User: The target is PapC, the outer-membrane protein through which P pili are assembled in Gammaproteobacteria, possibly just one domain of it.

Target sequence: MRILKTVTVMGRLVDASGKPLKGHHVINHASRGVSEVDGFFSMELSEKSPTLEVRHDSQLLCQFRLDPTSQRENDVLMVGDLRCHPDTLAEAAYKSEKAS

The binder is a nanobody, starting as: QVQLVESGGGLVRTGGSLRLSCAASGSIFSKAFVKWYRQAPGLQREWIATIFLKGMTAYASSVEGRFTGSRENEETVYLYLNNLEPEDTAVYYCEVVLPPSQQRYWGQGTQVTVSS

Here is the predicted structure of the unmutated complex.
């Protein structure tokens, strides 16, 4: 069994207009957070594979490649507002294709 | 042990304003999320505002544009209530959430009463 090195990540999930998104699943490997009514989420982020997927009703809506080496506060990676829109899926797909 | 005290409630006329405060022993607010809730008689507690660490704020639609949250200093956070309506009558509570553990603390509340 392999132990993944992780960091706690916290932020706020918002739509394209900046309004909070409630009840969305924020996922990285086996770690999962659910956004609260104010958009707040918290979960574990793999340092080696630091991509958050956001799903609602099982549909992948957006995703974010984070930098786990960014400045931390109280041992937490604070990422601020994550704006969930489809362009984030296209950007991640481009980067994955380029790495292959 | 963190203790939270809400204050600044009172009786105010429709259209009036109040400033609520949430104060804590120690300098916890530089490291904490602060959330505001209210509970009217016979209703469930309702989230109304969150003040995130880096100055970001979020509001329930029922109060957006009328209420403003801000950090005063490491010991005090404010909620400014403007253009108050009778429907805003409630006990107002602050909740503090401390990272990384997400330990949560609640105050005992402050009463806001809005008369017509």
């Amino acid at each position: 069994m392999r132990i993944l090195k992780t960091v706690t990540v916290m932020g706020r999930l918002v739509d394209a207009s900046g309004k909070p998104l409630k009840g969305h699943h924020v996922i990285n490997h086996a770690s999962r957070g659910v956004s609260e009514v104010d958009g707040f989420f918290s979960m574990e982020l793999s340092e080696k594979s630091p991509t958050l997927e956001v799903r609602h009703d099982s549909q992948l809506l957006c995703q974010f490649r984070l930098d786990p080496t960014s400045q931390r506060e109280n041992d937490v990676l604070m990422v601020g507002d994550l704006r969930c829109h489809p362009d984030t899926l296209a950007e991640a797909a481009y980067k994955s294709e380029k790495a292959s | 042990q963190v203790q939270l005290v809400e204050s600044g409630g009172g009786l105010v006329r429709t259209g009036g304003s109040l400033r609520l405060s949430c104060a804590a022993s120690g300098s916890i607010f530089s490291k904490a999320f602060v959330k505001w809730y209210r509970q009217a008689p016979g209703l469930q507690r309702e989230w109304i505002a969150t003040i995130f660490l880096k100055g970001m704020t979020a509001y329930a639609s029922s109060v957006e544009g009328r209420f403003t949250g801000s950090r005063e200093n490491e010991e005090t956070v404010y909620l400014y209530l403007n253009n108050l309506e009778p429907e805003d009558t409630a006990v107002y509570y602050c909740e503090v959430v401390l990272p990384p553990s997400q330990q949560r603390y609640w105050g005992q509340g402050t009463q806001v009463t809005v008369s017509s």

What is the site like?

Model: On the target, it spans strand residues Met10, Arg12, Glu36, Phe40 and Ser42, and loop residues Val37, Asp38, Glu73, Asn74, Val76 and Met78. Numbering runs sequentially along each chain, without an antibody scheme. All structures and binding effects here are computed, not measured.

User: Does mutating the binder's phenylalanine 33 to methionine, in CDR1, weaken or strengthen its grip?

Model: It is predicted to strengthen it. The starting design has no reliable placement on the target, whereas the mutant settles with Met33 against the target's Phe40. A flexible, nonpolar chain may fit there more easily than a rigid ring. This becomes the best design so far.

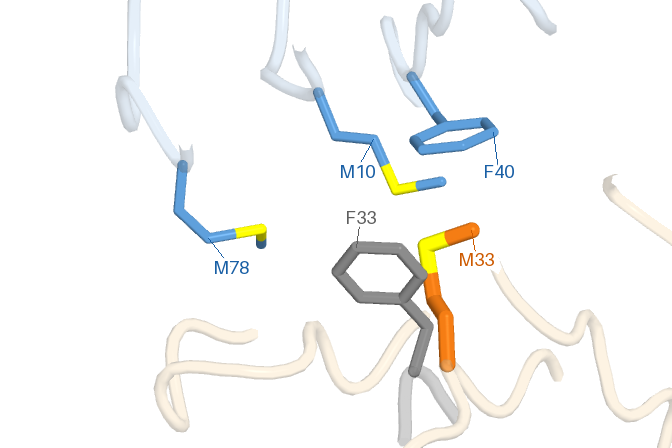
Phenylalanine 33 to methionine near the target's Met10, Phe40 and Met78, with the old side chain gray, the new one orange and target residues blue. Only one of the repeated predictions is pictured each time, with dashes for its possible hydrogen bonds; the text counts only contacts that most of the models share.

User: Does alanine 58 to valine, in CDR2, leave binding better or worse than in the best design so far?

Model: Neither; predicted binding looks about equal. Valine rests against the target's Arg12, which alanine only grazes, but the binder's Lys54 loses contact with the target's Met78. The two may cancel, and alanine stays.

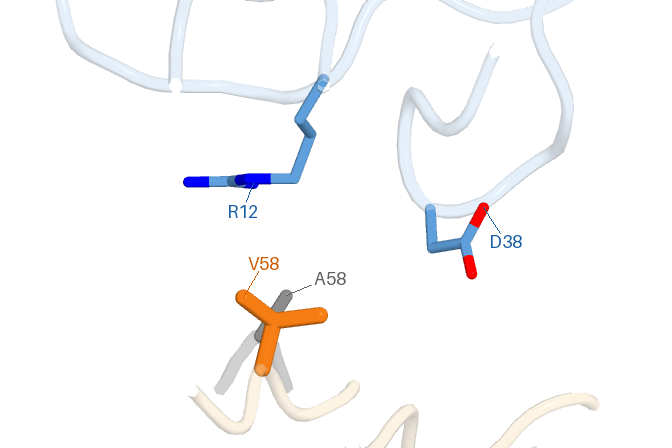
Alanine 58 to valine beside the target's Arg12 and Asp38.

User: Would glutamine 102 to threonine, in CDR3, hurt how the binder sticks?

Model: No, the predictions show no real effect. The shorter threonine hardly reaches the target's Ser42, where glutamine packs. The binder also loses Ser30's backbone hydrogen bond to the target's Asn74 and Pro100's contact with the target's Thr8, so these contacts seem dispensable here. Glutamine stays.

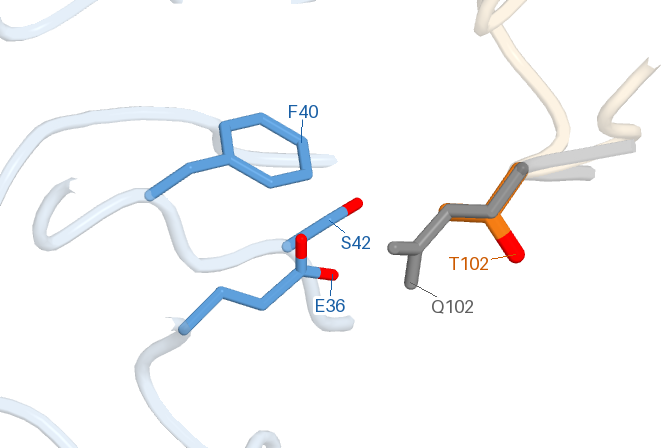
Glutamine 102 to threonine with the target's Glu36, Phe40 and Ser42.

User: Is the interaction likely to be reinforced by methionine 33 to asparagine?

Model: No, it is predicted to be severely undermined. Methionine lies against the target's Phe40, while the mutant has no dependable pose. A short, polar amide is probably a poor partner for that aromatic ring. Methionine stays.

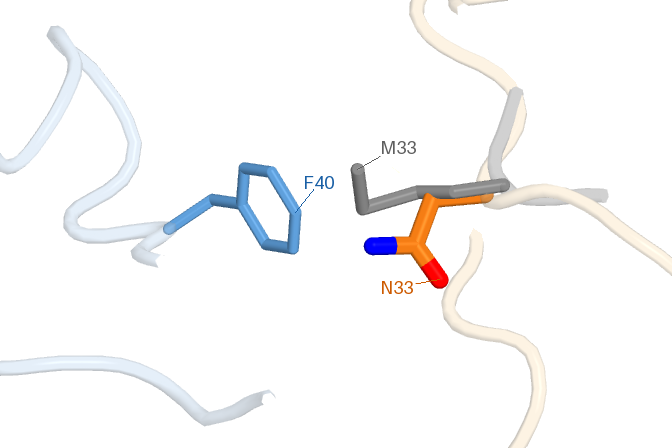
Methionine 33 to asparagine, overlaid on the earlier design's pose, beside the target's Phe40.

User: Does arginine 104 to histidine, in CDR3, weaken or strengthen the grip?

Model: It greatly weakens the predicted grip. Arginine forms a salt bridge with the target's Glu36, and with histidine the binder cannot be placed confidently. Histidine is shorter and mostly uncharged, so it probably cannot replace that pairing. Arginine stays.

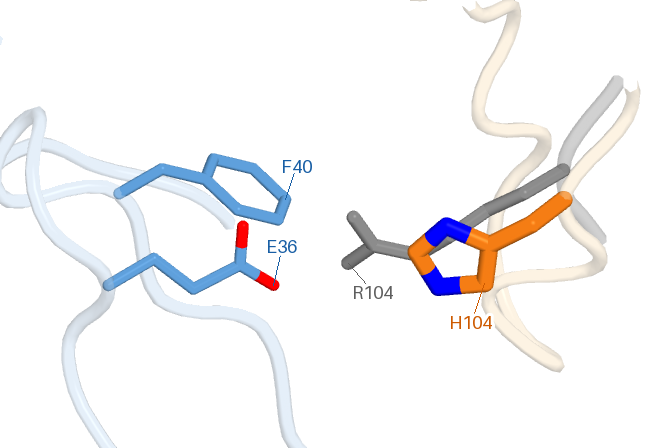
Arginine 104 to histidine near the target's Glu36 and Phe40.

User: Is binding better or worse with alanine 58 to valine together with proline 99 to isoleucine, in CDR3?

Model: Better, by prediction. Val58 again leans on the target's Arg12. Ile99 packs against the target's Met10, whereas proline touches both Met10 and Val76. The binder's Lys54 gains packing on the target's Glu73, and its Gln102 a hydrogen bond to the target's Ser42. Meanwhile the binder's Ser30 loses its bond to Asn74, and its Leu53 and Lys54 ease away from Met78.

Valine alone makes little difference, so the gain probably comes from isoleucine or the combination. Both mutations enter the best design so far.

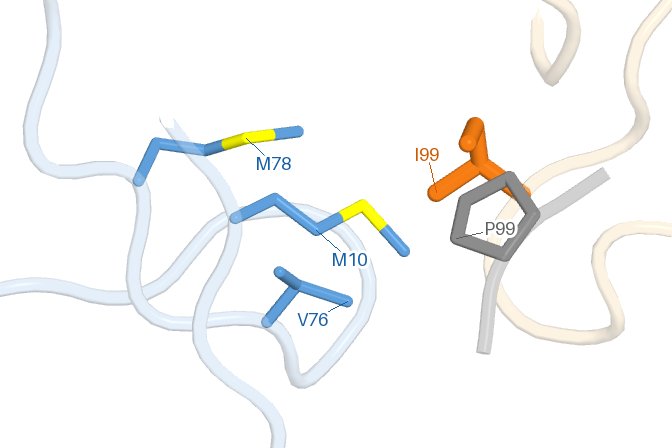
Proline 99 to isoleucine with the target's Met10, Val76 and Met78.

User: Would leucine 53 to phenylalanine, in CDR2, hurt binding?

Model: No, likely no real effect. Leucine only brushes the target's Asn74 and Met78, while the ring lies against Glu73 and Met78. Extra packing alone appears to offer little here, so leucine stays.

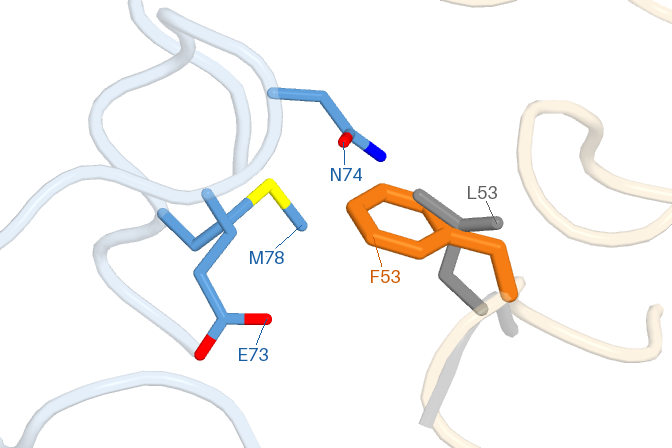
Leucine 53 to phenylalanine near the target's Glu73, Asn74 and Met78.

User: Is the interaction likely to be reinforced by valine 58 to isoleucine?

Model: No, it is likely undermined. Isoleucine keeps valine's contact with the target's Arg12 and also reaches Asp38. Extra nonpolar bulk may crowd that carboxylate or shield it from water. Valine stays.

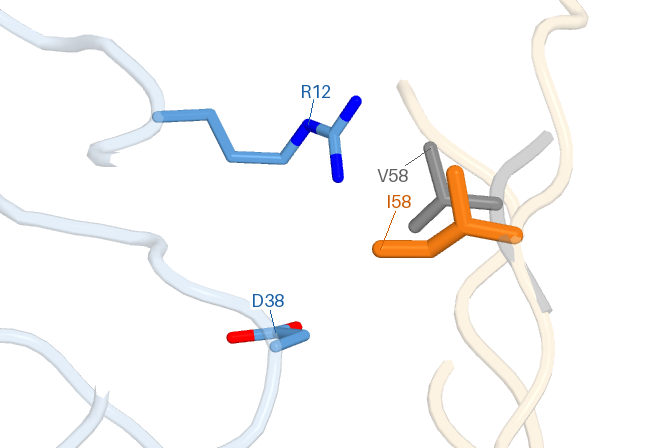
Valine 58 to isoleucine beside the target's Arg12 and Asp38.

User: Do lysine 54 to arginine and valine 58 to leucine, both in CDR2, weaken or strengthen the grip?

Model: Together they are predicted to weaken it. Arginine retains lysine's packing and salt bridge with the target's Glu73. Leucine extends beyond the target's Arg12 to Pro20 and Asp38, and the binder's Met56 now meets Arg12. Crowding at position 58 would fit the isoleucine mutant, but neither mutation is isolated here. Neither is kept.

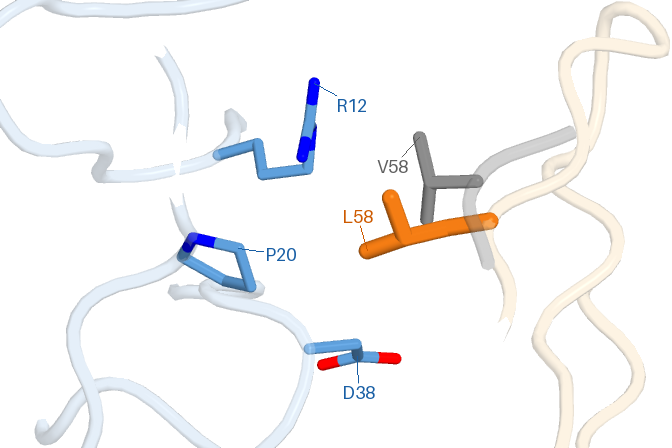
Valine 58 to leucine with the target's Arg12, Pro20 and Asp38.

User: Does isoleucine 99 to leucine leave binding better or worse?

Model: Worse, in the predictions. Both residues sit against the target's Met10, so the contacts do not explain it. Isoleucine's branch next to the backbone may suit this loop better, and it stays.

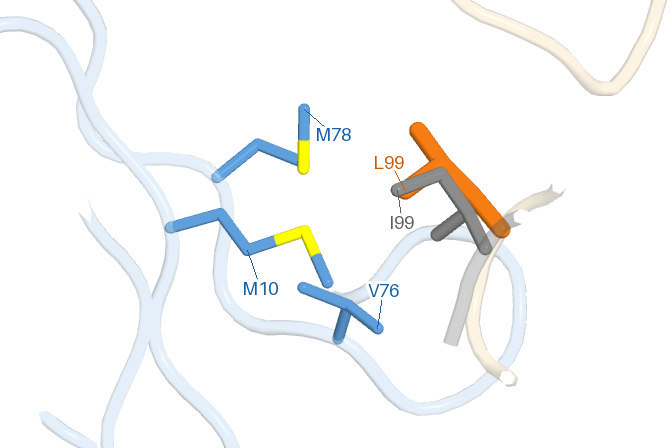
Isoleucine 99 to leucine near the target's Met10, Val76 and Met78.

User: Would methionine 33 to isoleucine hurt binding?

Model: Yes, it is predicted to hurt. Isoleucine still meets the target's Phe40, and the binder's Ile99 even gains contact with the target's Val76. Since phenylalanine and asparagine also do worse, the position seems to need methionine's slender, flexible shape as well as its nonpolar character. Methionine stays.

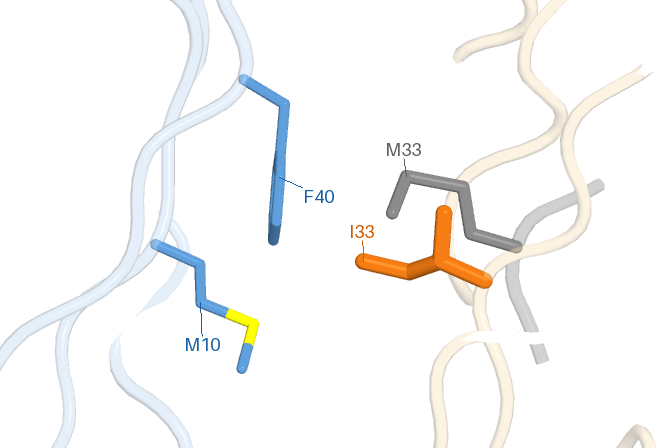
Methionine 33 to isoleucine beside the target's Met10 and Phe40.

User: Is the interaction likely to be reinforced by methionine 56 to proline, in CDR2?

Model: Yes, likely reinforced. Methionine just skims the target's Asp81 and proline makes no lasting contact, so direct contacts cannot account for it. Proline restricts the backbone and may steady the loop in a useful shape. It joins the best design so far.

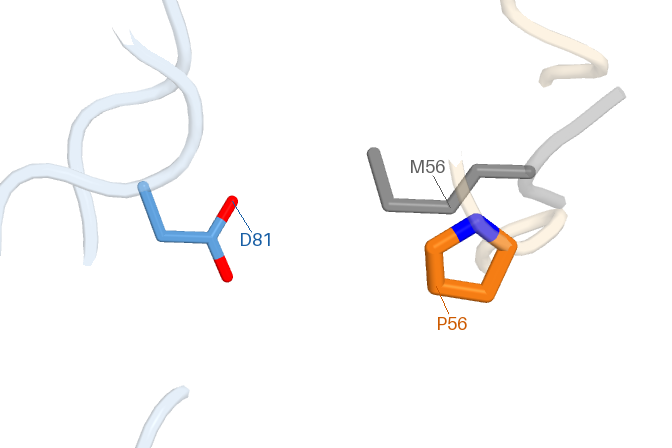
Methionine 56 to proline with the target's Asp81.

User: Does arginine 104 to proline weaken or strengthen the grip?

Model: It weakens the modelled grip. The salt bridge with the target's Glu36 disappears, and proline holds no contact in its place. The binder's Lys54 also stops packing against the target's Glu73. The missing charge is a plausible cause, and arginine stays.

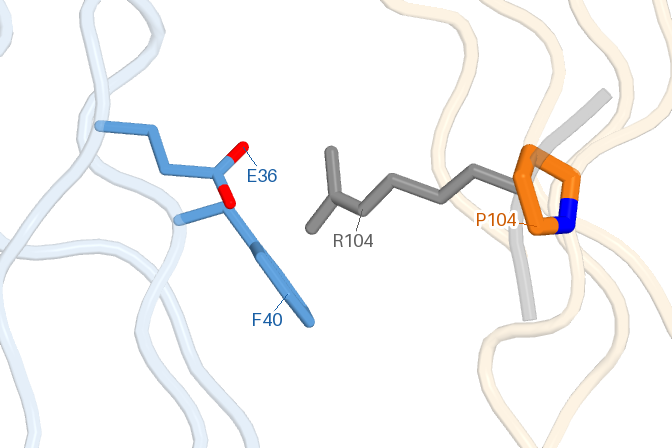
Arginine 104 to proline near the target's Glu36 and Phe40.

User: In the current design, does arginine 104 to histidine leave binding better or worse?

Model: Worse, as predicted before, though less drastically. This time the binder keeps a pose, but histidine does not engage the target consistently. The common loss among these mutants appears to be the pairing with the target's Glu36. Arginine stays.

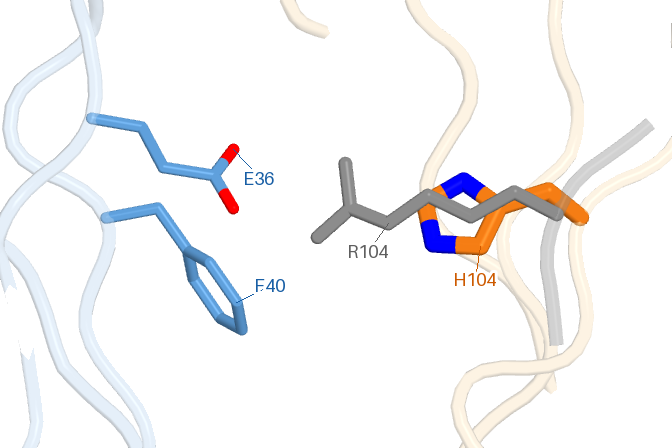
Arginine 104 to histidine with the target's Glu36 and Phe40.

User: Would threonine 50 to asparagine, in CDR2, hurt binding?

Model: Yes, it is predicted to hurt badly. Threonine both hydrogen-bonds to the target's Asp38 and packs against it, while the mutant has no trustworthy placement. Asparagine can donate hydrogen bonds too, but its different reach and shape probably do not fit. Threonine stays.

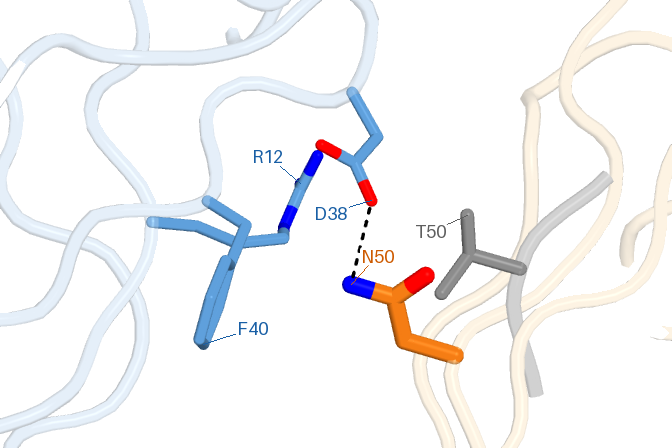
Threonine 50 to asparagine near the target's Arg12, Asp38 and Phe40.

User: Is the interaction likely to be reinforced by valine 58 to glutamate?

Model: No, it is likely to be badly undermined. Glutamate replaces valine's packing on the target's Arg12 with a salt bridge and touches Pro20, while the binder's Gln102 loses contact with the target's Met10. The new bridge may not repay the cost of putting a longer, negative side chain near the target's Asp38. Valine stays.

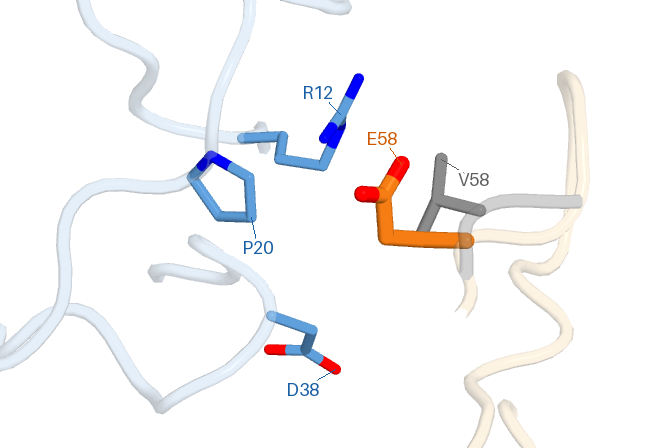
Valine 58 to glutamate with the target's Arg12, Pro20 and Asp38.

User: Do lysine 35 to glutamate, in CDR1, and leucine 53 to isoleucine weaken or strengthen the grip?

Model: The pair is predicted to weaken it sharply. Beforehand, Lys35 forms salt bridges with the target's Glu36 and Asp38, and Leu53 lightly touches the target's Asn74 and Met78. The mutant has no convincing pose. Repulsion from the reversed charge is a plausible cause, though the two mutations cannot be separated. Neither is kept.

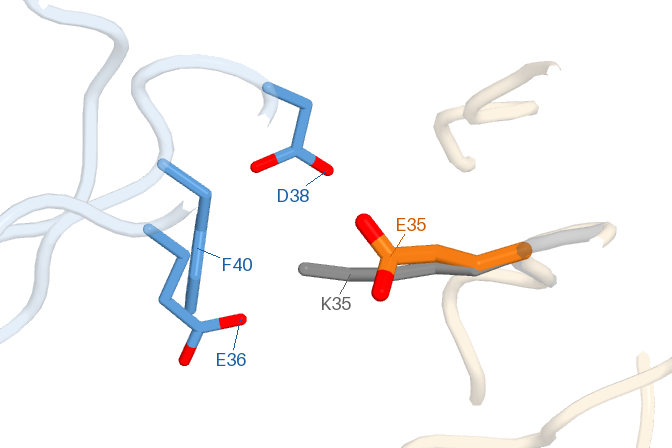
Lysine 35 to glutamate, overlaid on the earlier design's pose, near the target's Glu36, Asp38 and Phe40.

User: Does leucine 53 to tyrosine leave binding better or worse?

Model: Better, by prediction. Where leucine makes only glancing contact, tyrosine packs against the target's Met78 and hydrogen-bonds to Asn74. Phenylalanine also reaches Met78 without a gain, albeit in an earlier design, which suggests that the hydroxyl matters. Tyrosine is kept.

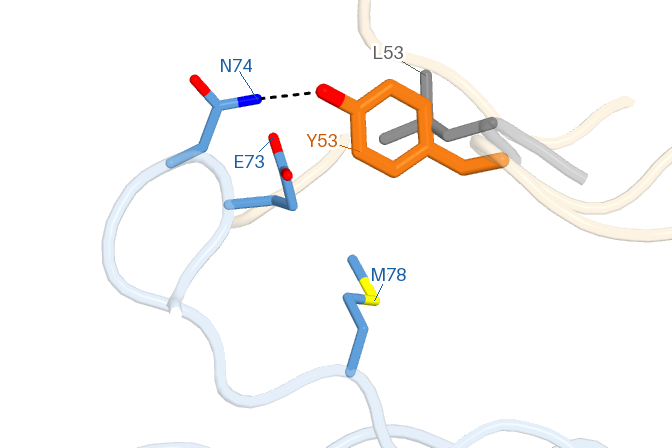
Leucine 53 to tyrosine beside the target's Glu73, Asn74 and Met78.

User: Which design is best overall?

Model: The one combining Met33, Tyr53, Pro56, Val58 and Ile99. It is predicted to bind far better than the start, with moderate confidence in the interface.

Its sequence is: QVQLVESGGGLVRTGGSLRLSCAASGSIFSKAMVKWYRQAPGLQREWIATIFYKGPTVYASSVEGRFTGSRENEETVYLYLNNLEPEDTAVYYCEVVLIPSQQRYWGQGTQVTVSS

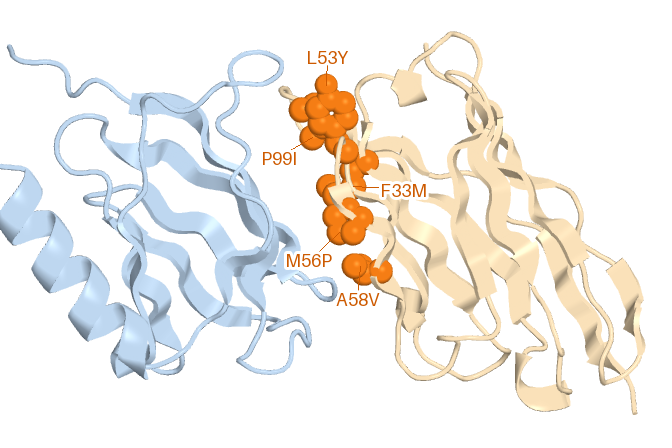
The final complex, with the target pale blue, the binder pale orange and side chains that differ from the start as orange spheres.

User: What does this target want from a binder?

Model: The predictions favor positive and hydrogen-bonding partners for its acidic residues. The binder's Lys35 pairs with the target's Glu36 and Asp38, its Arg104 with Glu36 and its Lys54 with Glu73, while its Thr50 bonds to Asp38.

They also favor well-fitted packing: a flexible methionine at binder position 33 against the target's Phe40, isoleucine at 99 against Met10, and tyrosine at 53, which packs on Met78 and bonds to Asn74. Proline is preferred at 56, perhaps for loop shape, and a small alanine or valine at 58. The binder's Trp47 and Phe52 pack around the target's Asp38, though no mutant tests them.

The predictions argue against losing the charge at binder position 104 or, less certainly, reversing it at 35. They also disfavor asparagine at 50, polar, branched or aromatic replacements at 33, leucine at 99, and larger or acidic side chains at 58, even when these add contacts.